# Mutating an antibody Fv against ribosomal protein uS5

The surface this antibody covers combines an exposed strand, the loop leading into it and neighbouring helices, with hydrophobic side chains lying among charged ones. It belongs to small ribosomal subunit protein uS5 from Chloroflexota. Every structure described here, and every gain, loss or tie in binding, is computed rather than measured.

Target sequence: MVNFDKRNNNEGRQRRGRGNRRRQQMDEDEGPSLIERVVKIRRVSKVVKGGRNLSFNAMVVVGDGNGNVGADLGSASTVPDAIRKATVNAKKTMKHVVLNQDTLTHESVERFSGARVLLRPAAPGTGVIAGGGVRAVMEAVGVKDVLSKTFGSHNTINIVKCTLKAMYAMRDPKTEFNRRRQLSTNNNDSEATV

Starting Fv: VH: EVQLVESGGGLVKPGGSLRLSCAASGYTITSHNIHWVRQAPGKGLEWIGYIIPSNGYTHYNEKFKTRFTISVDKAKNSAYLQMNSLRAEDTAVYYCTRLISLLRAFAYWGQGTLVTVSS VL: DIQMTQSPSSLSASVGDRVTITCRASEDILLRLAWYQQKPGKVPKLLIYDASSLHTGVPSRFSGTGSGTDYTLTISSLQPEDVATYFCQQSNAQSRTFGQGTKLEIK

In silico complex, binder last:
Amino acid sequence: MVNFDKRNNNEGRQRRGRGNRRRQQMDEDEGPSLIERVVKIRRVSKVVKGGRNLSFNAMVVVGDGNGNVGADLGSASTVPDAIRKATVNAKKTMKHVVLNQDTLTHESVERFSGARVLLRPAAPGTGVIAGGGVRAVMEAVGVKDVLSKTFGSHNTINIVKCTLKAMYAMRDPKTEFNRRRQLSTNNNDSEATV
Amino acid sequence: EVQLVESGGGLVKPGGSLRLSCAASGYTITSHNIHWVRQAPGKGLEWIGYIIPSNGYTHYNEKFKTRFTISVDKAKNSAYLQMNSLRAEDTAVYYCTRLISLLRAFAYWGQGTLVTVSS
Amino acid sequence: DIQMTQSPSSLSASVGDRVTITCRASEDILLRLAWYQQKPGKVPKLLIYDASSLHTGVPSRFSGTGSGTDYTLTISSLQPEDVATYFCQQSNAQSRTFGQGTKLEIK
């Protein structure tokens, strides 16, 4: 529990919602430890009857550095709350991505809402050659060597979503090789001629 | 009560190696990331790196990446900093520290262990 | 890495003075900034997180502000026990970085 109150016991309770003042309980994080990267914060002004409502949107990328990665948005009246909601939401979206040690298994190209992202495996020591949105996803998933290029949309949120789409399409070369051999065996007469 | 206690510091000659320990109590070490930070005498704080104890993922300050290794032993509820090829400039107090994830800030610090690298 | 530059490197002030310490990041850190106090011979203590949020038990004379690349720690009325070195630290990137520190003394 985050305690916003400044406390002076001599003045009683009137200034604060009090937690355990004699003994602080400091464990606010009950879930697994993750890599978390805030990639975008937007201040949103909505016009309503009688004026404006101000809120914040945050986009957060999360991952375990070992193939599991997700991202999502959160909205709240304060930045810390928007980030916290985005983090919770992003954790729910986490999926496993098949990797080749510190790099990708194969080249991938995907599109999302006008953004287009190309990802290519890279040799050890290359580093993450990527702009901010792509880089955030690579860090969270545990990719250390990758080449990337973005086209079209400059929108960081769309770039992150597009990058995740490209990552989630990754397949294990060994599994793909065996699957193609089984399909070839089953259809070797007809698919070979077309 | 969450506590972190560093140990294993001492005098070592240049080129030598040393392993520091960080014993955690009051919580299970796999529930939070462990960071290492150092402070040379009279100098500022320098972040070394961290580990995600549940899966072994590590990330390092590039300055230390080739010489320092962070690990955990879940059974002993402890983290370690292996330091190789030590130099005089590695003389410092070494801290292990833990975030409170909601705060994204280092709230729990050990008392530190002194490493002196000298001929 | 994101570089953090504190200013000044040291200062002296009288009890009751308003003190400000600044911290500049080499890039936007999206409010992901903490302030720490380290009294002589002691371990660092968290003062402020998320640029402006006061950690539990920290006196209300401490405050933080800023956005983007520029952040400020303020002590509204300096007390004798505030003699310490103060550090900023960004947590926007996976690689954490600290400012060089600001040594605060009483005149």

H: and L: mark the antibody's heavy and light chains, and residues without a prefix belong to the target. Numbering runs sequentially along each chain.

In the starting model, CDR-H1 hydrogen-bonds to Ser33, while CDR-H2 reaches Ser33, Ile35, Asp64 and Gly65. CDR-H3 meets the helices and forms a salt bridge with Glu36. The light chain rests against Ile35, Val38 and Val79. Each step mutates the best design so far and is judged against it.

## Step 1

Does L:R32W strengthen predicted binding? No, predicted binding gets much weaker, and the mutation is dropped.

L:Arg32, in CDR-L1, only brushes Val38 and Ile83. Tryptophan might seem to suit these hydrophobic neighbours, but the variant cannot be placed reliably on the target. Its rigid ring may not fit where a flexible arginine does.

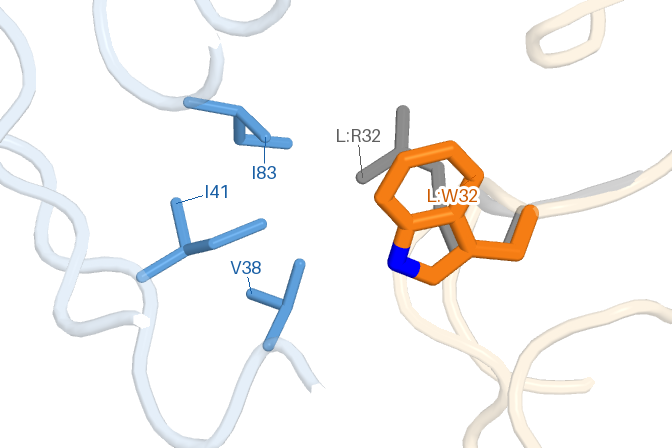
L:R32W laid onto the earlier design's pose, with the old side chain gray, the new one orange and target residues Val38, Ile41 and Ile83 blue. The close-ups each come from a single predicted structure, whose polar contacts are dashed; the description keeps to bonds found in a majority of the models.

## Step 2

Does H:H32N + L:N92R leave binding intact? No, it is predicted to impair binding severely, and neither mutation is kept.

Beforehand, H:His32 hydrogen-bonds through its backbone to Ser33, and L:Asn92 grazes Arg37 and Val38. The variant has no dependable pose. An arginine beside Arg37 could be repelled, but the pair does not reveal which mutation does the damage.

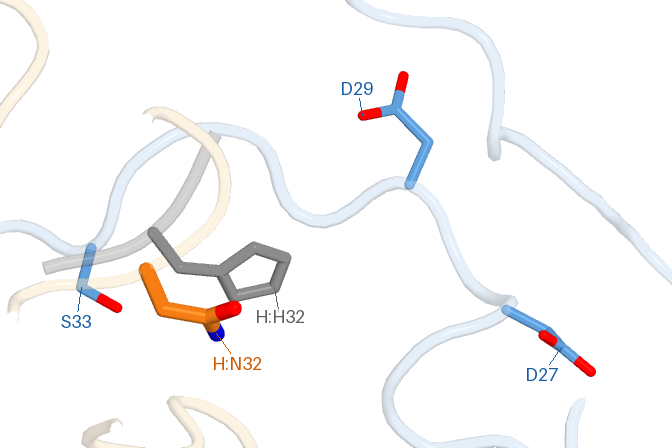
H:H32N with Asp27, Asp29 and Ser33.

## Step 3

Good or bad for binding: L:N92Q? Good, by prediction, and this becomes the best design so far.

Where asparagine hardly reaches the strand, L:Gln92 lies against Arg37 and hydrogen-bonds to the backbone of Val38. A slightly larger side chain that stays uncharged probably closes the gap between CDR-L3 and the strand.

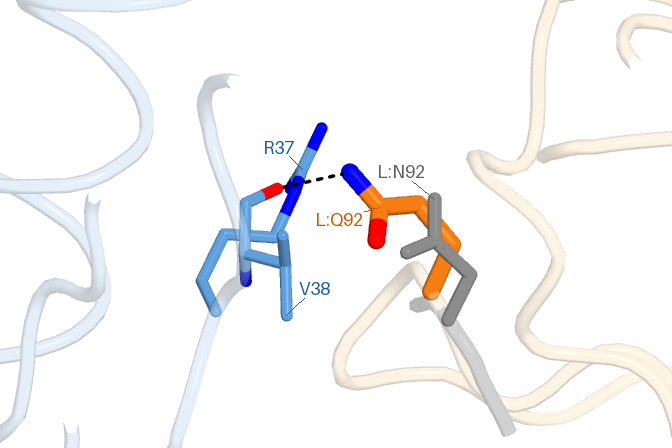
L:N92Q beside Arg37 and Val38.

## Step 4

Does H:N55I + L:S53V strengthen binding? No, modelled binding is far weaker, so the step 3 design stays.

H:Ile55 still touches Asp64 but cannot make asparagine's hydrogen bond to its backbone. L:Val53 sits more closely against Pro80 than serine does. The pose shifts, and although H:Ile52 gains contact with Ser33 and Leu34, H:Tyr57 loses Gly65 and L:Leu30 loses Val38. The missing hydrogen bond is a plausible cause, though it is not tested alone.

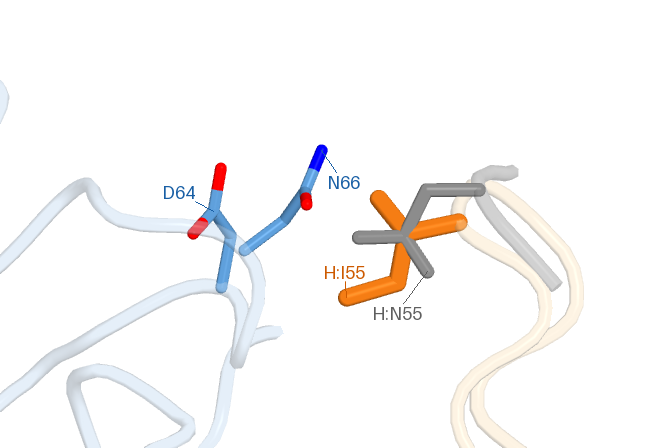
H:N55I near Asp64 and Asn66.

## Step 5

Does L:Q94E leave binding intact? No, it impairs predicted binding and is discarded.

Glutamine and glutamate both rest on Ile35, so the contacts do not explain the loss. A negative charge may be costly against this hydrophobic side chain, particularly with Glu139 in the vicinity.

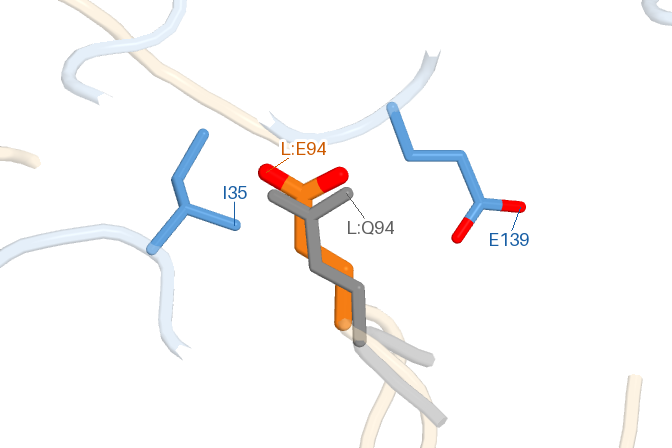
L:Q94E with Ile35 and Glu139.

## Step 6

Good or bad for binding: H:T30V + H:N33W? Very bad, the prediction says, and both are dropped.

In the best design so far, H:Thr30 skims Pro32 and H:Asn33 sits against Ser33. No convincing bound arrangement emerges for the variant. Tryptophan may be too bulky so near the target's loop, although the valine could contribute.

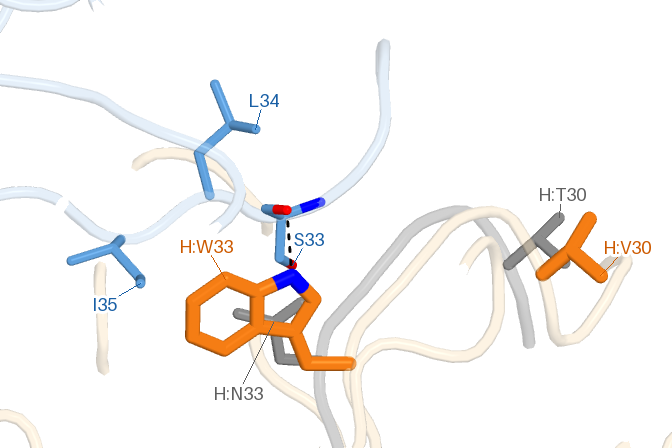
H:T30V + H:N33W with Ser33, Leu34 and Ile35.

## Step 7

Does H:I52K + L:Q92Y strengthen binding? No, binding is expected to be much weaker, and the pair is rejected.

The mutations replace H:Ile52, which touches Asp64, and the glutamine that bonds to the Val38 backbone. Lysine could in principle pair with Asp64, but there is no trustworthy pose to show it. Burying that charge or crowding the strand with tyrosine might explain the result.

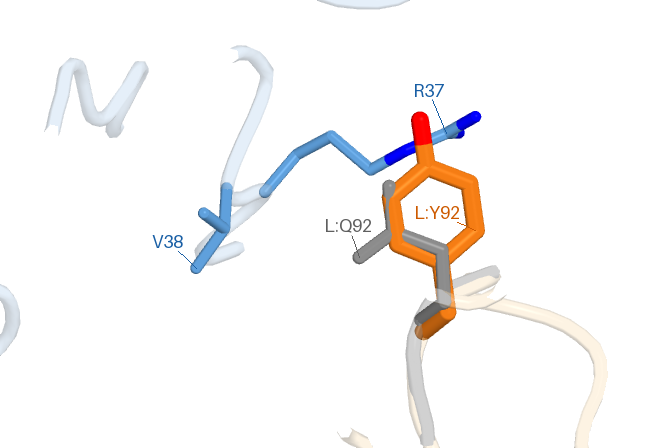
L:Q92Y laid onto the earlier design's pose, beside Arg37 and Val38.

## Step 8

Does H:H32Y + L:Q92E leave binding intact? No, computed binding suffers greatly, and the step 3 design stands.

H:Tyr32 meets Asp29 and hydrogen-bonds to it, where histidine makes only glancing contact. L:Glu92 forms a salt bridge and a backbone hydrogen bond with Arg37, but the bond to Val38 disappears and the pose moves. These attractive new contacts do not account for so large a loss: a salt bridge is no guarantee of a better interface.

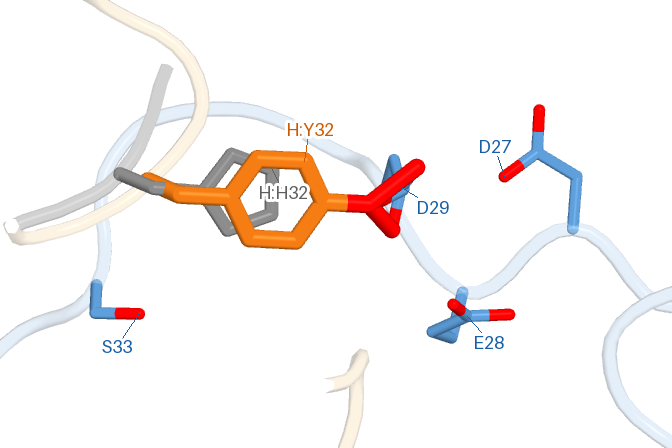
H:H32Y with Asp27, Glu28, Asp29 and Ser33.

## Step 9

Good or bad for binding: L:L30I? Neither, as predicted binding hardly changes, and leucine stays.

Both isomers cover Val38, Val39 and Ile41. This hydrophobic patch appears indifferent to where the side chain branches.

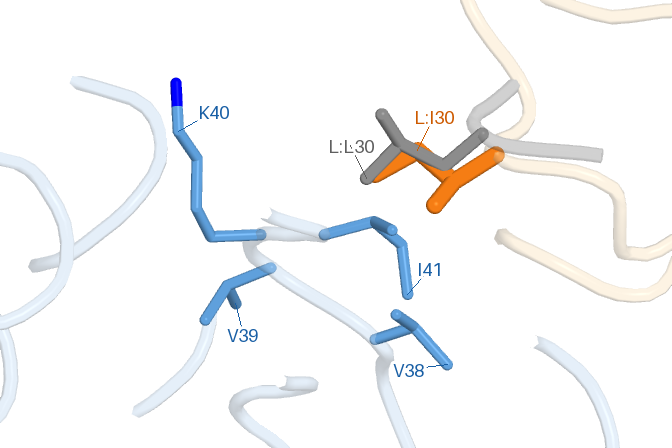
L:L30I beside Val38, Val39, Lys40 and Ile41.

## Step 10

Does H:S31K + L:S53Y strengthen binding? Yes, it strengthens predicted binding, and both mutations are carried forward.

Each serine makes only marginal contact. H:Lys31 now forms a backbone-to-backbone hydrogen bond with Ser33, while L:Tyr53 spreads over Thr78, Val79 and Pro80 and bonds to the Val79 backbone. The pose shifts, bringing L:Tyr49 onto Pro80, H:Ile52 onto Leu34 and H:Arg104 onto Ile83, at the cost of some packing at Ser33 and Arg37. Aromatic rings suit proline surfaces, and lysine may suit the acidic stretch nearby, so either mutation could be responsible.

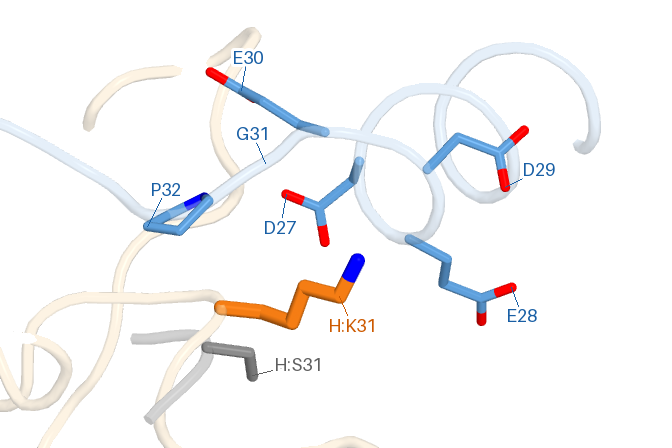
H:S31K with the target stretch from Asp27 to Pro32.

## Step 11

Does H:H32Y + L:H55Q leave binding intact? Yes, modelled binding is essentially untouched, and the step 10 design is retained.

H:His32 already lies against Asp27 and bonds to its backbone. Tyrosine preserves this and adds a further hydrogen bond to Asp27. L:Gln55 just reaches Arg23, whereas histidine there has no lasting contact. The additions bring no evident net benefit.

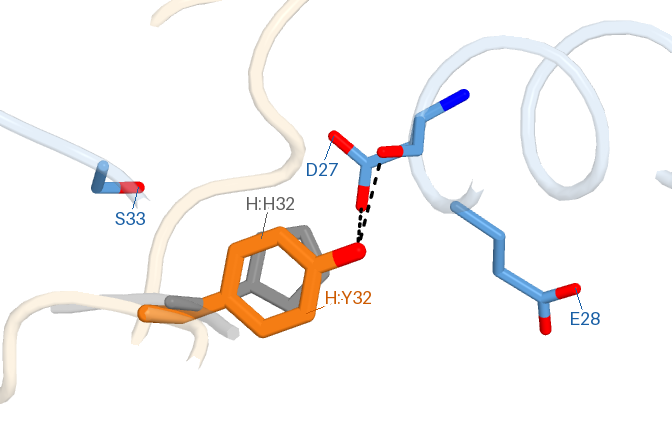
H:H32Y with Asp27, Glu28 and Ser33.

## Step 12

Good or bad for binding: H:K31N + H:F106E? Good: predicted binding improves, making this the best design so far.

H:Asn31 nestles against Asp27 and hydrogen-bonds to the backbones of Asp27 and Gly31, a role that suits a short amide. H:Glu106 lightly touches Arg23, replacing a phenylalanine with no persistent target contact.

As the pose adjusts, H:Thr30 takes over the backbone bond with Ser33, H:His32 gains a bond to Asp27, and the H:Leu102 backbone bonds to Glu36. CDR-H3 also gives up some contacts with Asp27 and Arg23. The gain may come from this rearranged network, and neither mutation can claim it alone.

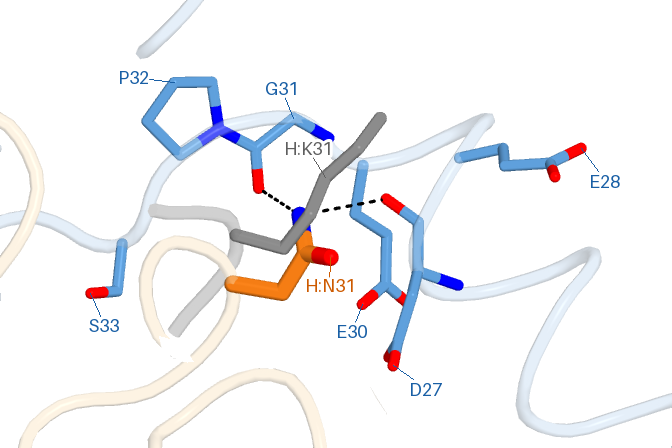
H:K31N with Asp27, Glu28, Glu30, Gly31, Pro32 and Ser33.

## Step 13

Does H:H32N + L:Q92I strengthen binding? No, computed binding stays about the same, and the pair is not adopted.

H:Asn32 loses histidine's hold on Asp27, and neighbouring H:Asn31 lets go of Asp27 and Gly31. L:Ile92 leans on Arg37 without glutamine's hydrogen bonds. The contacts do not readily explain the tie. Packing may compensate, or those bonds may matter less than they appear to.

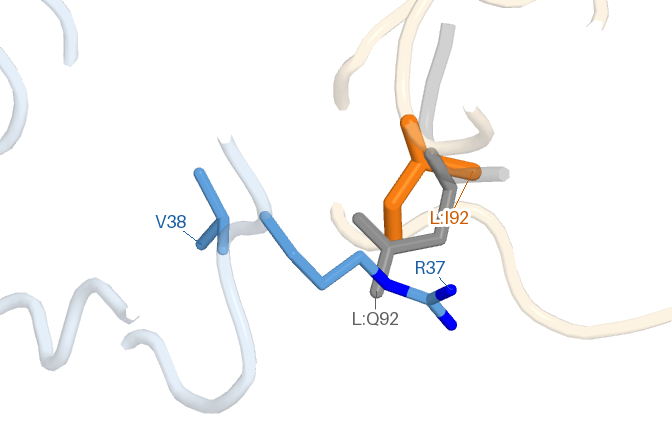
L:Q92I beside Arg37 and Val38.

## Step 14

Does H:L102Q + L:H55R leave binding intact? Yes, it is predicted to be essentially unchanged, and the step 12 design remains.

H:Leu102 sits among Glu36, Val38, Val60, Ile83 and Thr87. Glutamine keeps most of that packing, loses Val60, and hydrogen-bonds to Thr87 and the backbones of Arg37 and Val38. Those bonds may just repay the cost of burying an amide. L:Arg55, like histidine, makes no stable contact. Elsewhere, L:Arg32 gains Ile83 and H:Leu103 loses Arg84.

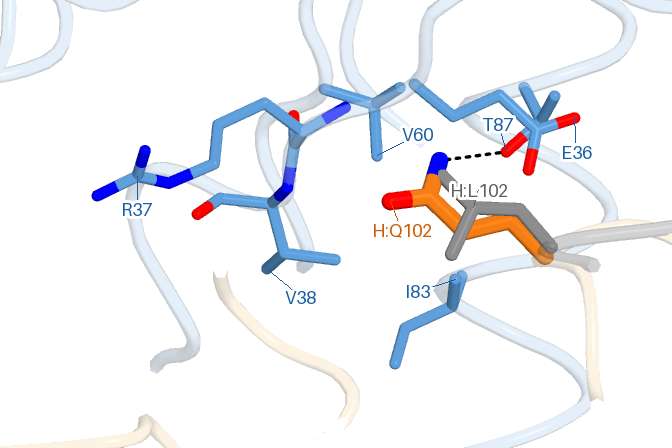
H:L102Q among Glu36, Arg37, Val38, Val60, Ile83 and Thr87.

## Step 15

Good or bad for binding: H:Y50K? Neither good nor bad in the prediction, so tyrosine stays.

Either side chain only grazes Ile35, which probably explains the tolerance. H:Asn31 loses its bond to Gly31 and L:Arg32 its contact with Val38, without apparent cost.

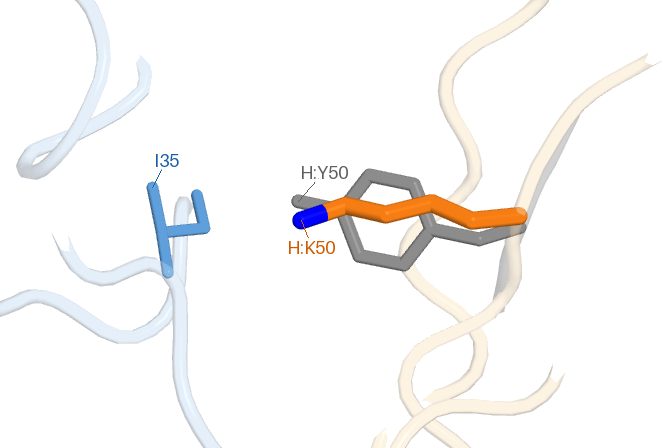
H:Y50K near Ile35.

## What this target wants from a binder

The best design overall comes from step 12. It carries H:S31N + H:F106E + L:S53Y + L:N92Q, has a confidently modelled interface, and is predicted to bind far better than the start.

Final Fv: VH: EVQLVESGGGLVKPGGSLRLSCAASGYTITNHNIHWVRQAPGKGLEWIGYIIPSNGYTHYNEKFKTRFTISVDKAKNSAYLQMNSLRAEDTAVYYCTRLISLLRAEAYWGQGTLVTVSS VL: DIQMTQSPSSLSASVGDRVTITCRASEDILLRLAWYQQKPGKVPKLLIYDASYLHTGVPSRFSGTGSGTDYTLTISSLQPEDVATYFCQQSQAQSRTFGQGTKLEIK

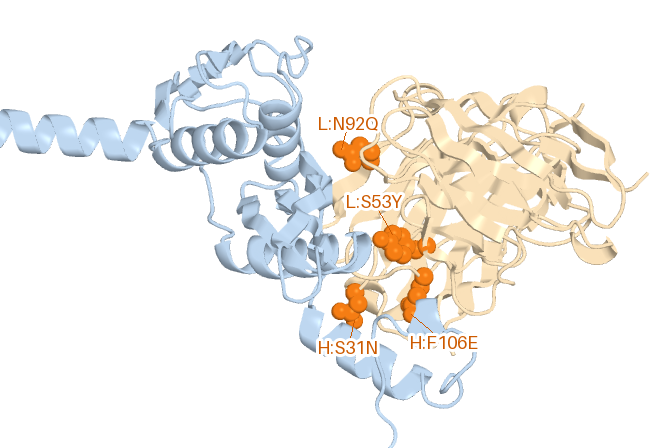
The final complex, with the target pale blue, the binder pale orange and side chains that differ from the start as orange spheres.

The predictions favor compact polar residues facing the target's exposed backbone. H:Thr30, H:Asn31, H:His32 and H:Asn33 follow the stretch from Asp27 to Leu34, H:Asn55 bonds to Asp64, and L:Gln92 reaches Arg37 and Val38. Only that glutamine's benefit is shown in isolation.

They also favor hydrophobic cover for the strand and adjacent helix: H:Ile52 and H:Tyr57 around Ile35, L:Leu30 and L:Leu31 over Val38, Val39 and Ile41, and L:Tyr49 and L:Tyr53 on Pro80. In CDR-H3, H:Leu102 lies between strand and helix, H:Leu103 meets Arg84 and Thr87, and H:Arg104 pairs with Asp27 and Glu30. Isoleucine is tolerated in place of L:Leu30, as is lysine for H:Tyr50. Within pairs, so are glutamine for H:Leu102 and isoleucine for L:Gln92.

The predictions disfavor tryptophan in place of L:Arg32 and glutamate in place of L:Gln94. With less certainty, because the mutations come in pairs, they also argue against added bulk at H:Asn33, lysine at H:Ile52, a hydrophobic replacement for H:Asn55, and charged or aromatic replacements for L:Gln92. Extra hydrogen bonds and salt bridges do not reliably raise predicted binding, so each is best judged by how the whole interface responds.